Researcher: The target is the putative HTH-type transcriptional regulator YazB from Bacillales, possibly just one domain of it: MDAYALARRIRAFRKLKGYTQSELADSLGVSIGVLGAIERGTRKPDVQMLKRVSDVLGIDYEELTDTTNGEKG

The starting binder is an antibody Fv: VH: EVQLVQSGAEVKKPGASVKVSCKASGYTFTDYNMHWVRQAPGQGLEWIGGIDPGYGNTKYRRKFQGRVTMTADTSTSTVYMELSSLRSEDTAVYYCTRTRGYYANSALGYWGQGTLVTVSS VL: DVQVTQSPSSLSASVGDRVTITCRSSQSIPEKYSNRGLSWYLHKPGKAPQLLIYGTSKRASGVPDRFSGSGSGTDFTLTISSLQPEDFATYYCLQTDSSLFTFGQGTKVEIK

Modelled complex:
């Protein structure tokens, strides 16, 4: 999985759902610094963190982790 | 099936400490946060704090900060809550409770059977 | 700190009655929090609490459809459409938004 493509998707979905970094970090139980690193691609989220992101944002895990980036739609 | 099994009742003197255990089964222990909630006689439910056993983070209600420590042992799938400097006001039933969802601020979906801690002179 | 106030503190009702309990939070719950809105719990003496409603209006697994939740912003309601003998208990709302886990003070539902 391309960490930078995943990072950009996480940031895009967070913004789409109207979450600030502070709000999402609080829901995930991590610092803003950790979320920032994940969204920049400098820290790779594990499967547990990806499950949390998908649950908080109300999107399917497969939709979140689809790094083809909506090329078909 | 999700199960949370707590250690047995404790009787303590003021000034002592108590450590309550909560053994989890039926799910991936590190995927969900665990919280502690108590109920003193004649009172409502009171949140004490929580722990993320996957990342090790803890968060405590301000009034317990400095007196409570929550830990997790992933090898035994067990969460502990230690409350120090006990007072008579700490007499309560203590519950461990697991979040319904993966995220930190999820509702509290599963509950242990409770542990009565009695603090008396 | 967030204040959460339930109303009423207690009520008496008969089997078959419609029961309504309200919860008011001093802090608004953002609508975007579809899964982490206000939650409701049932608690009987000598038993562990039981989650009834999460995300303001979603029933937890195995909870009968006579239990429903509604509300937005600062004002929330739990409704029991037809009270059953097993529903005599104390009910609590919980706000878990941000870093604050705050229970309401409870509503005791007693047999008339």
């Amino acid at each position: 999985m391309d960490a930078y493509a995943l990072a950009r998707r996480i940031r895009a979905f967070r913004k789409l759902k109207g979450y600030t970094q502070s709000e999402l970090a609080d829901s995930l139980g991590v610092s803003i610094g950790v979320l920032g690193a994940i969204e920049r691609g400098t820290r790779k989220p594990d499967v547990q963190m990806l499950k949390r992101v998908s649950d908080v944002l109300g999107i399917d895990y497969e939709e979140l982790t689809d790094t083809t980036n909506g090329e078909k739609g | 099936e999700v199960q949370l099994v707590q250690s047995g009742a404790e009787v303590k003197k003021p000034g002592a400490s108590v450590k309550v255990s909560c053994k989890a089964s039926g799910y991936t222990f590190t995927d969900y946060n665990m919280h502690w909630v108590r109920q003193a006689p004649g009172q409502g439910l009171e949140w004490i704090g929580g722990i993320d056993p996957g990342y090790g983070n803890t968060k405590y209600r301000r009034k317990f900060q400095g007196r409570v420590t929550m830990t997790a042992d992933t090898s035994t799938s067990t969460v502990y809550m230690e409350l120090s400097s006990l007072r008579s006001e700490d007499t309560a039933v203590y519950y461990c409770t697991r979040t319904r969802g993966y995220y930190a601020n999820s509702a509290l979906g599963y509950w242990g059977q409770g542990t009565l801690v009695t603090v008396s002179s | 700190d967030v204040q959460v106030t339930q109303s009423p503190s207690s009520l008496s009702a008969s089997v078959g009655d419609r029961v309504t309990i309200t919860c008011r939070s001093s802090q608004s719950i953002p609508e975007k929090y579809s899964n982490r809105g206000l939650s409701w719990y049932l608690h009987k003496p000598g038993k562990a609490p039981q989650l009834l409603i999460y995300g303001t209006s979603k029933r937890a697994s195995g909870v009968p459809d006579r239990f429903s939740g509604s509300g937005s912003g600062t004002d929330f309601t739990l409704t029991i459409s037809s009270l059953q003998p097993e529903d005599f208990a104390t009910y609590y709302c919980l706000q878990t938004d941000s870093s604050l886990f705050t229970f309401g003070q409870g509503t005791k539902v007693e047999i008339k």

How does it sit on the target?

Modeller: Every structure and outcome here comes from a structure prediction model, with no experimental check. H: and L: mark the binder's heavy and light chains, each numbered sequentially, and target residues have no prefix.

The Fv covers two helical stretches of YazB and the loops beside them. Target R52 forms a salt bridge with H:D52 and a hydrogen bond with H:N33, while H:Y55 and H:Y102 lie against it. Nearby, H:D31 pairs with K51. In CDR-H3, H:Y103 rests on D55 and V56, and H:A104 and H:N105 reach S27 and D26. From CDR-L1, L:K32 pairs with E23, L:Y33 leans on Y19, and L:R36 pairs with D26 and hydrogen-bonds to S27.

Researcher: What does L:N35R do in CDR-L1?

Modeller: It is predicted to be deleterious. The asparagine hydrogen-bonds to the backbone of D55, and with arginine there the complex has no reliable pose. A short amide suits a close approach to a backbone, so the much longer arginine may simply not fit. The starting design remains the parent, the design on which the next variant is built.

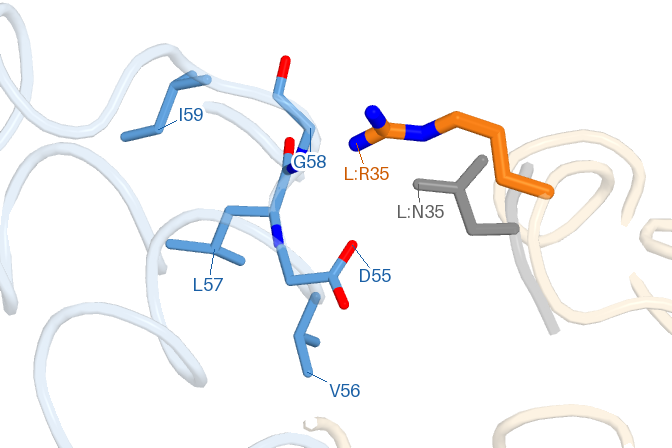
L:N35R is laid onto the parent's pose near D55, V56 and L57, with the old side chain gray, the new one orange and target residues blue. The close-ups each come from a single predicted structure, whose polar contacts are dashed; the text goes by what most predictions agree on, which may be fewer bonds.

Researcher: And H:D31I, in CDR-H1?

Modeller: This replacement is expected to hurt. Isoleucine cannot reproduce the aspartate's salt bridge with K51, and the variant cannot be placed on the target with confidence. Setting a hydrocarbon beside the lysine's positive charge is a plausible cause. The aspartate stays.

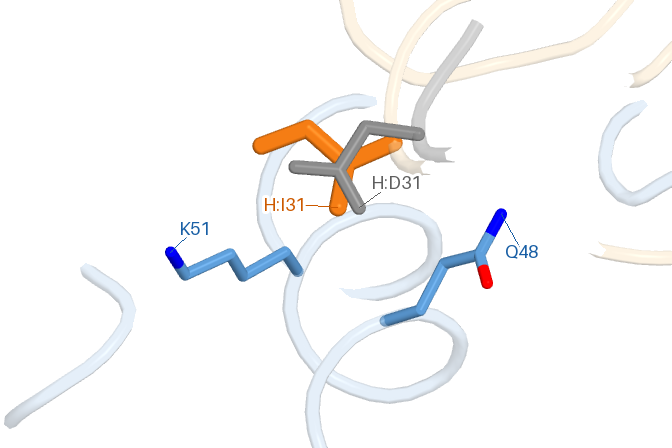
H:D31I is shown beside target Q48 and K51.

Researcher: What about H:A104R, in CDR-H3?

Modeller: It is computed to be strongly favorable, and the variant becomes the parent. Alanine offers a backbone-to-backbone hydrogen bond with S27. Arginine keeps that bond and adds both a salt bridge with D26 and a hydrogen bond to its backbone. A long, positive side chain suits this acidic spot, which probably explains much of the gain.

The surroundings adjust too. H:Y103 now lies against S27, H:N105 hydrogen-bonds to it, and L:R36 settles against Y19. Meanwhile L:K32 loses its contacts with G18 and its salt bridge with E23.

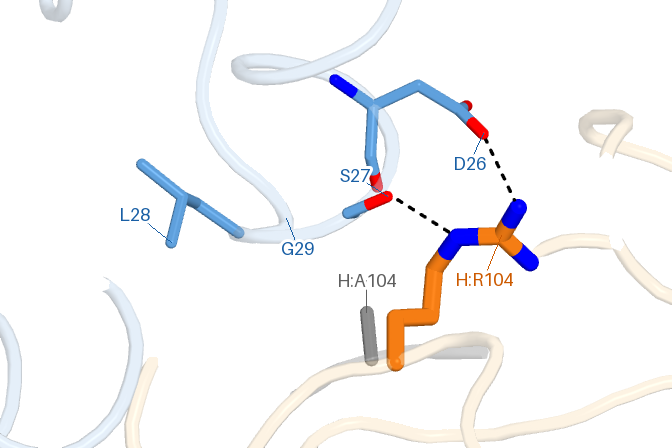
H:A104R is shown with target D26, S27, L28 and G29.

Researcher: How does L:K32S fare on that parent?

Modeller: It is predicted to be beneficial and is carried forward. By now this CDR-L1 lysine has no stable partner on the target, and the serine only grazes K17. Elsewhere, L:S99 in CDR-L3 gains a hydrogen bond to D26. Serine contributes little directly, so the benefit may come from that new bond, or from removing an unpaired positive charge near K17.

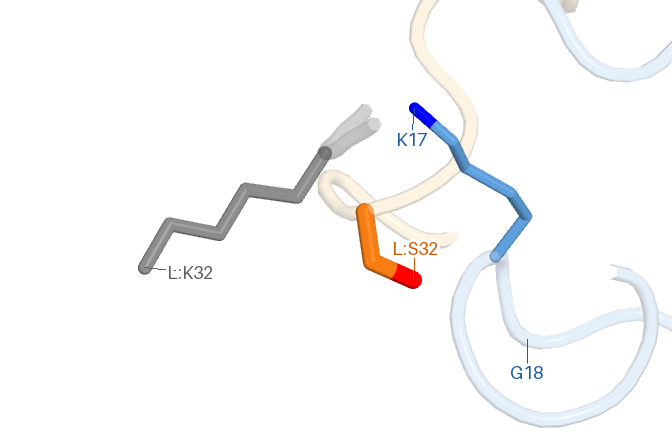
L:K32S is shown near target K17 and G18.

Researcher: What happens with H:G101L, in CDR-H3?

Modeller: That is expected to hurt badly. The glycine only brushes D55, yet the leucine variant has no dependable pose. Glycine fits tight spaces and allows backbone angles that other residues resist, and either property could matter just ahead of the loop's contact residues. The parent is unchanged.

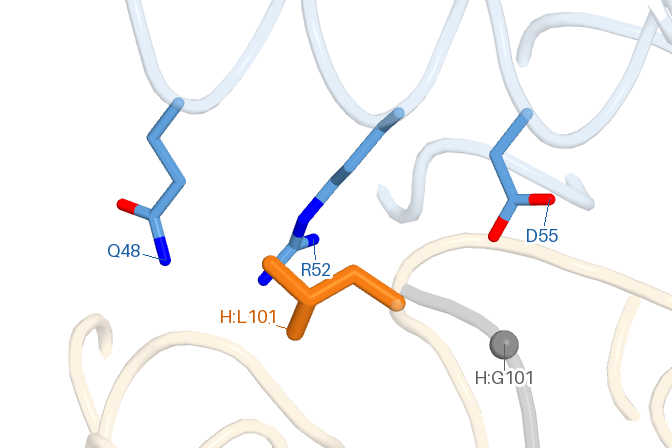
H:G101L is laid onto the parent's pose beside target Q48, R52 and D55.

Researcher: Back in CDR-L1, what about L:R36L?

Modeller: The replacement is computed to be strongly unfavorable, so it is dropped. In the current parent, this arginine lies against Y19 and forms a salt bridge with E23, the former partner of L:K32. With leucine, no trustworthy arrangement of the complex emerges. Leucine could in principle pack against a tyrosine, but it lacks the reach and charge to pair with E23, which likely matters here.

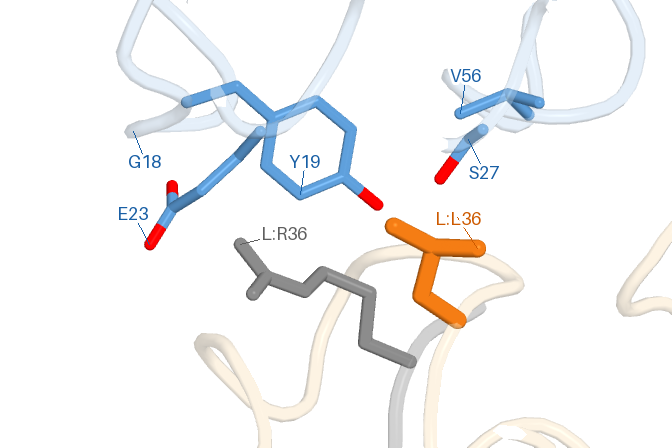
L:R36L is shown among target residues including Y19, E23 and S27.

Researcher: And L:R36H at the same position?

Modeller: Histidine is predicted to be deleterious, though less so than leucine. It makes only glancing contact with Y19 and S27, the salt bridge with E23 is gone, and L:Y33 loses its packing against K17. Histidine is polar, but it is shorter than arginine and mostly uncharged at neutral pH, so it seems unable to do the same job. Arginine is retained.

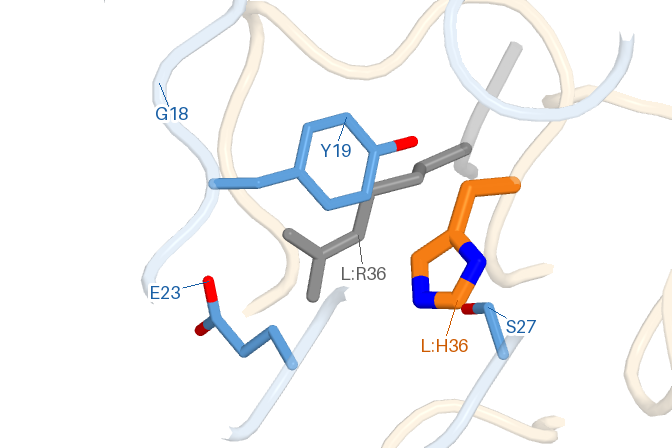
L:R36H is shown with target G18, Y19, E23 and S27.

Researcher: What does H:N33F do in CDR-H1?

Modeller: It is expected to help, and this variant is the new parent. The asparagine, which hydrogen-bonds to R52 in the starting design, hardly reaches it at this stage. Phenylalanine packs against both G29 and R52, and H:R104 gains packing on S27. A flat ring can lie along an arginine and approach a glycine closely, so it probably fills space that the asparagine leaves open.

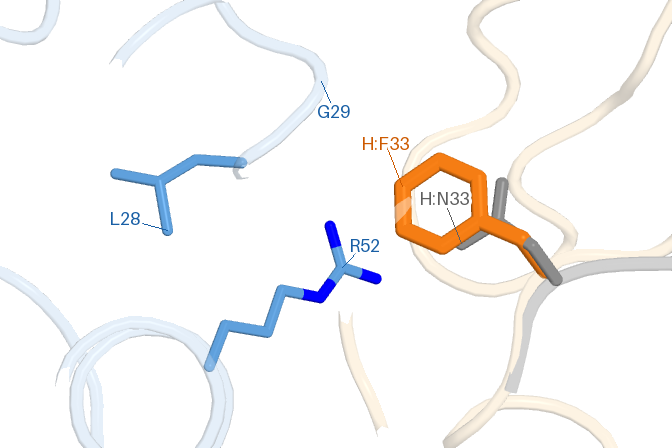
H:N33F is shown next to target L28, G29 and R52.

Researcher: How about H:G101R, in CDR-H3?

Modeller: It is predicted to be highly deleterious, and glycine stays. In place of the glycine's faint contact with D55, there is no credible pose at all. Arginine might in principle pair with that aspartate, but it fares as poorly as leucine. Since a charged and a hydrophobic side chain both fail, bulk or backbone shape is the likelier problem.

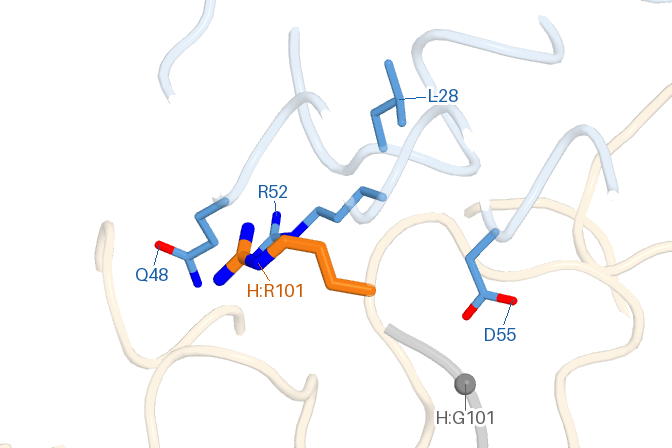
H:G101R is laid onto the parent's pose near target L28, Q48, R52 and D55.

Researcher: What comes of L:S34A, in CDR-L1?

Modeller: This one is predicted to be neutral. The serine hydrogen-bonds to Y19, whereas alanine has no hydroxyl and merely skims K17 and L57. The bond apparently adds little, perhaps because water can satisfy the same groups about as well. With nothing gained, the parent keeps its serine.

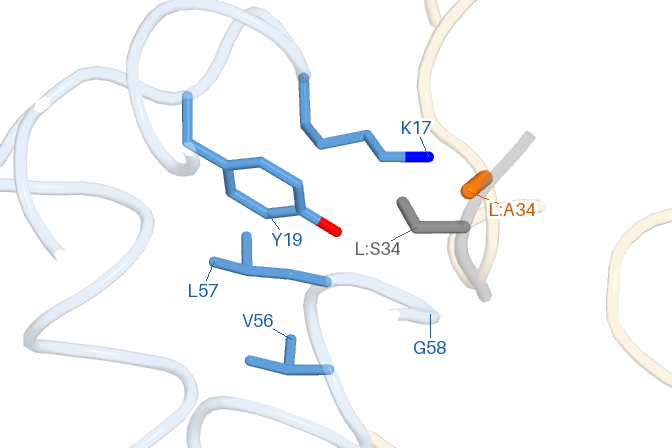
L:S34A is shown among target residues including K17, Y19 and L57.

Researcher: And H:Y103K, in CDR-H3?

Modeller: Lysine there is computed to be unfavorable. The tyrosine spans S27, D55 and V56, touching both helical stretches. Lysine still lies against D55 and V56 and makes a backbone hydrogen bond to D55, but it loses S27. The packing of neighboring H:R104 also moves from S27 to G29. The broad ring seems to cover this surface better than a narrow, flexible chain, and tyrosine is kept.

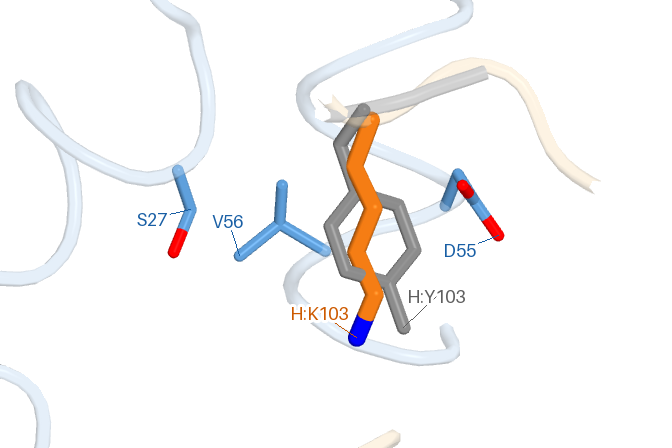
H:Y103K is shown with target S27, D55 and V56.

Researcher: In CDR-H2, what does H:Y55D do?

Modeller: It is expected to make little difference. The tyrosine hydrogen-bonds to D46 and rests against Q48, M49 and R52, while aspartate holds no lasting contact with the target. H:N57 also loses its bond to the backbone of G29. In return, H:D31 gains a hydrogen bond to Q48, and the backbone of H:Y102 gains one to R52. Those may compensate, but the contacts do not fully explain why losing so much packing costs so little. The parent stays as it is.

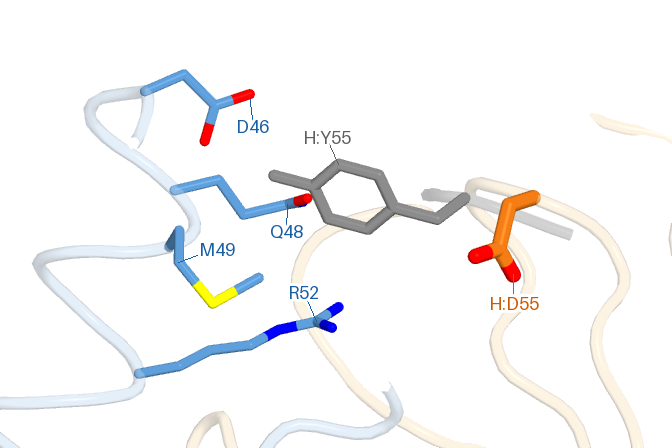
H:Y55D is shown beside target D46, Q48, M49 and R52.

Researcher: What about its neighbor, with H:G54N?

Modeller: The variant is computed to be neutral and is not adopted. Glycine just brushes Q48, and asparagine touches Q48 and R52 only lightly. The backbone hydrogen bond to Q48 passes from H:T30 to H:D31, and H:Y55 stops packing against Q48. This looks like a local reshuffle with no net gain, at a glycine that has room for a modest side chain.

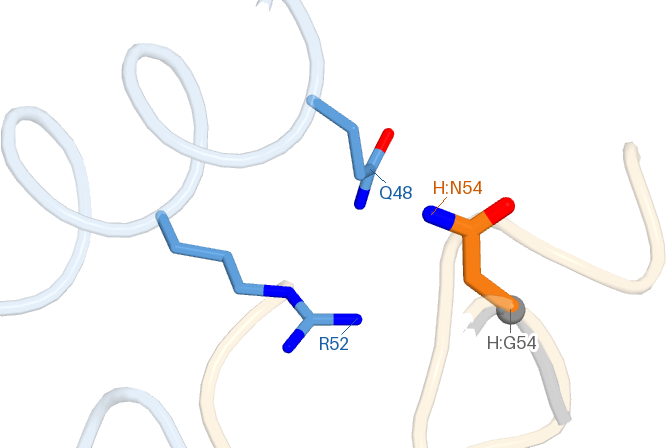
H:G54N is shown near target Q48 and R52.

Researcher: How does L:R36Y fare in CDR-L1?

Modeller: It is expected to hurt severely and is set aside. Arginine's packing on Y19 and salt bridge with E23 both vanish, and tyrosine finds no consistent contact. The binder shifts on the target, and H:R104 loses its salt bridge with D26. Together with leucine and histidine, this suggests that the position needs arginine's length and positive charge, which may also help hold the overall pose.

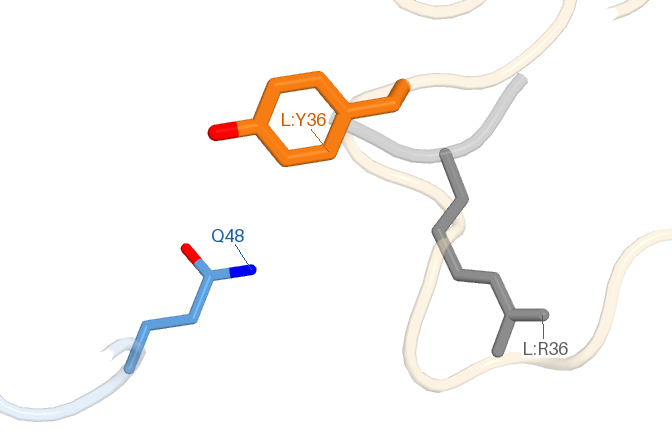
L:R36Y is shown with target Q48, with the parent binder laid onto the variant's pose.

Researcher: And H:F33Q, in CDR-H1?

Modeller: Glutamine is predicted to be strongly deleterious, so phenylalanine stays. The ring's packing against G29 and R52 gives way to a slight touch on R52, and H:R104 no longer packs on S27. That closely resembles the contacts with asparagine just before phenylalanine replaces it. Both amides do worse than the ring, which supports the idea that this site rewards a broad, nonpolar surface.

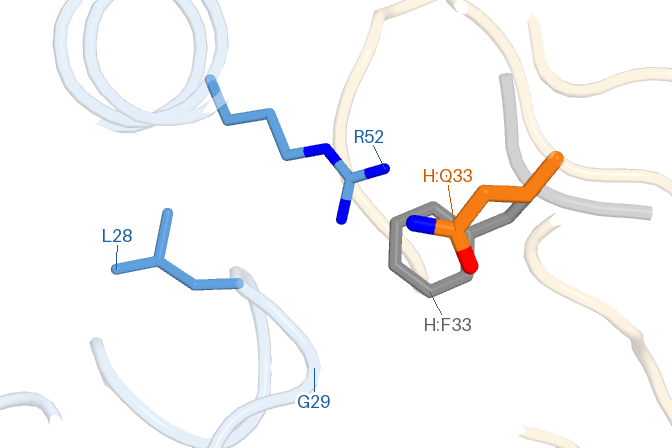
H:F33Q is shown with target L28, G29 and R52.

Researcher: Which design comes out best overall?

Modeller: The one carrying H:A104R, L:K32S and H:N33F. It is computed to be far more favorable than the starting design, and its interface is predicted with confidence.

Its sequence is: VH: EVQLVQSGAEVKKPGASVKVSCKASGYTFTDYFMHWVRQAPGQGLEWIGGIDPGYGNTKYRRKFQGRVTMTADTSTSTVYMELSSLRSEDTAVYYCTRTRGYYRNSALGYWGQGTLVTVSS VL: DVQVTQSPSSLSASVGDRVTITCRSSQSIPESYSNRGLSWYLHKPGKAPQLLIYGTSKRASGVPDRFSGSGSGTDFTLTISSLQPEDFATYYCLQTDSSLFTFGQGTKVEIK

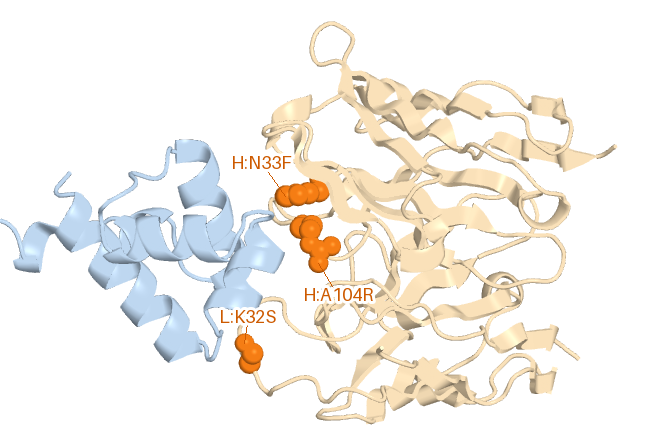
The whole final complex is shown with the target pale blue, the binder pale orange and the side chains that differ from the start as orange spheres.

Researcher: So what does this target want from a binder?

Modeller: The predictions favor long, positive side chains facing the target's acidic helix: arginine at H:104 for D26, and arginine at L:36 for E23 and the nearby Y19. They also favor aromatic rings between the helical stretches, with phenylalanine at H:33 against G29 and R52, and tyrosine at H:103 across S27, D55 and V56. H:D52 and H:Y102 engage R52 as well, though no variant tests them.

Around that core, the predictions prefer small residues: glycine at H:101, serine over an unpaired lysine at L:32, and asparagine over arginine at L:35, beside the backbone of D55. Aspartate does better than isoleucine at H:31 in the starting design, although its salt bridge is absent from the final interface. L:34, H:54 and H:55 each tolerate the one replacement tried, so a residue with extensive contacts is not always essential.

The changes most damaging to predicted binding, and so the ones to avoid, are adding bulk at H:101, giving up the arginine at L:36, and trading the ring at H:33 for a polar amide.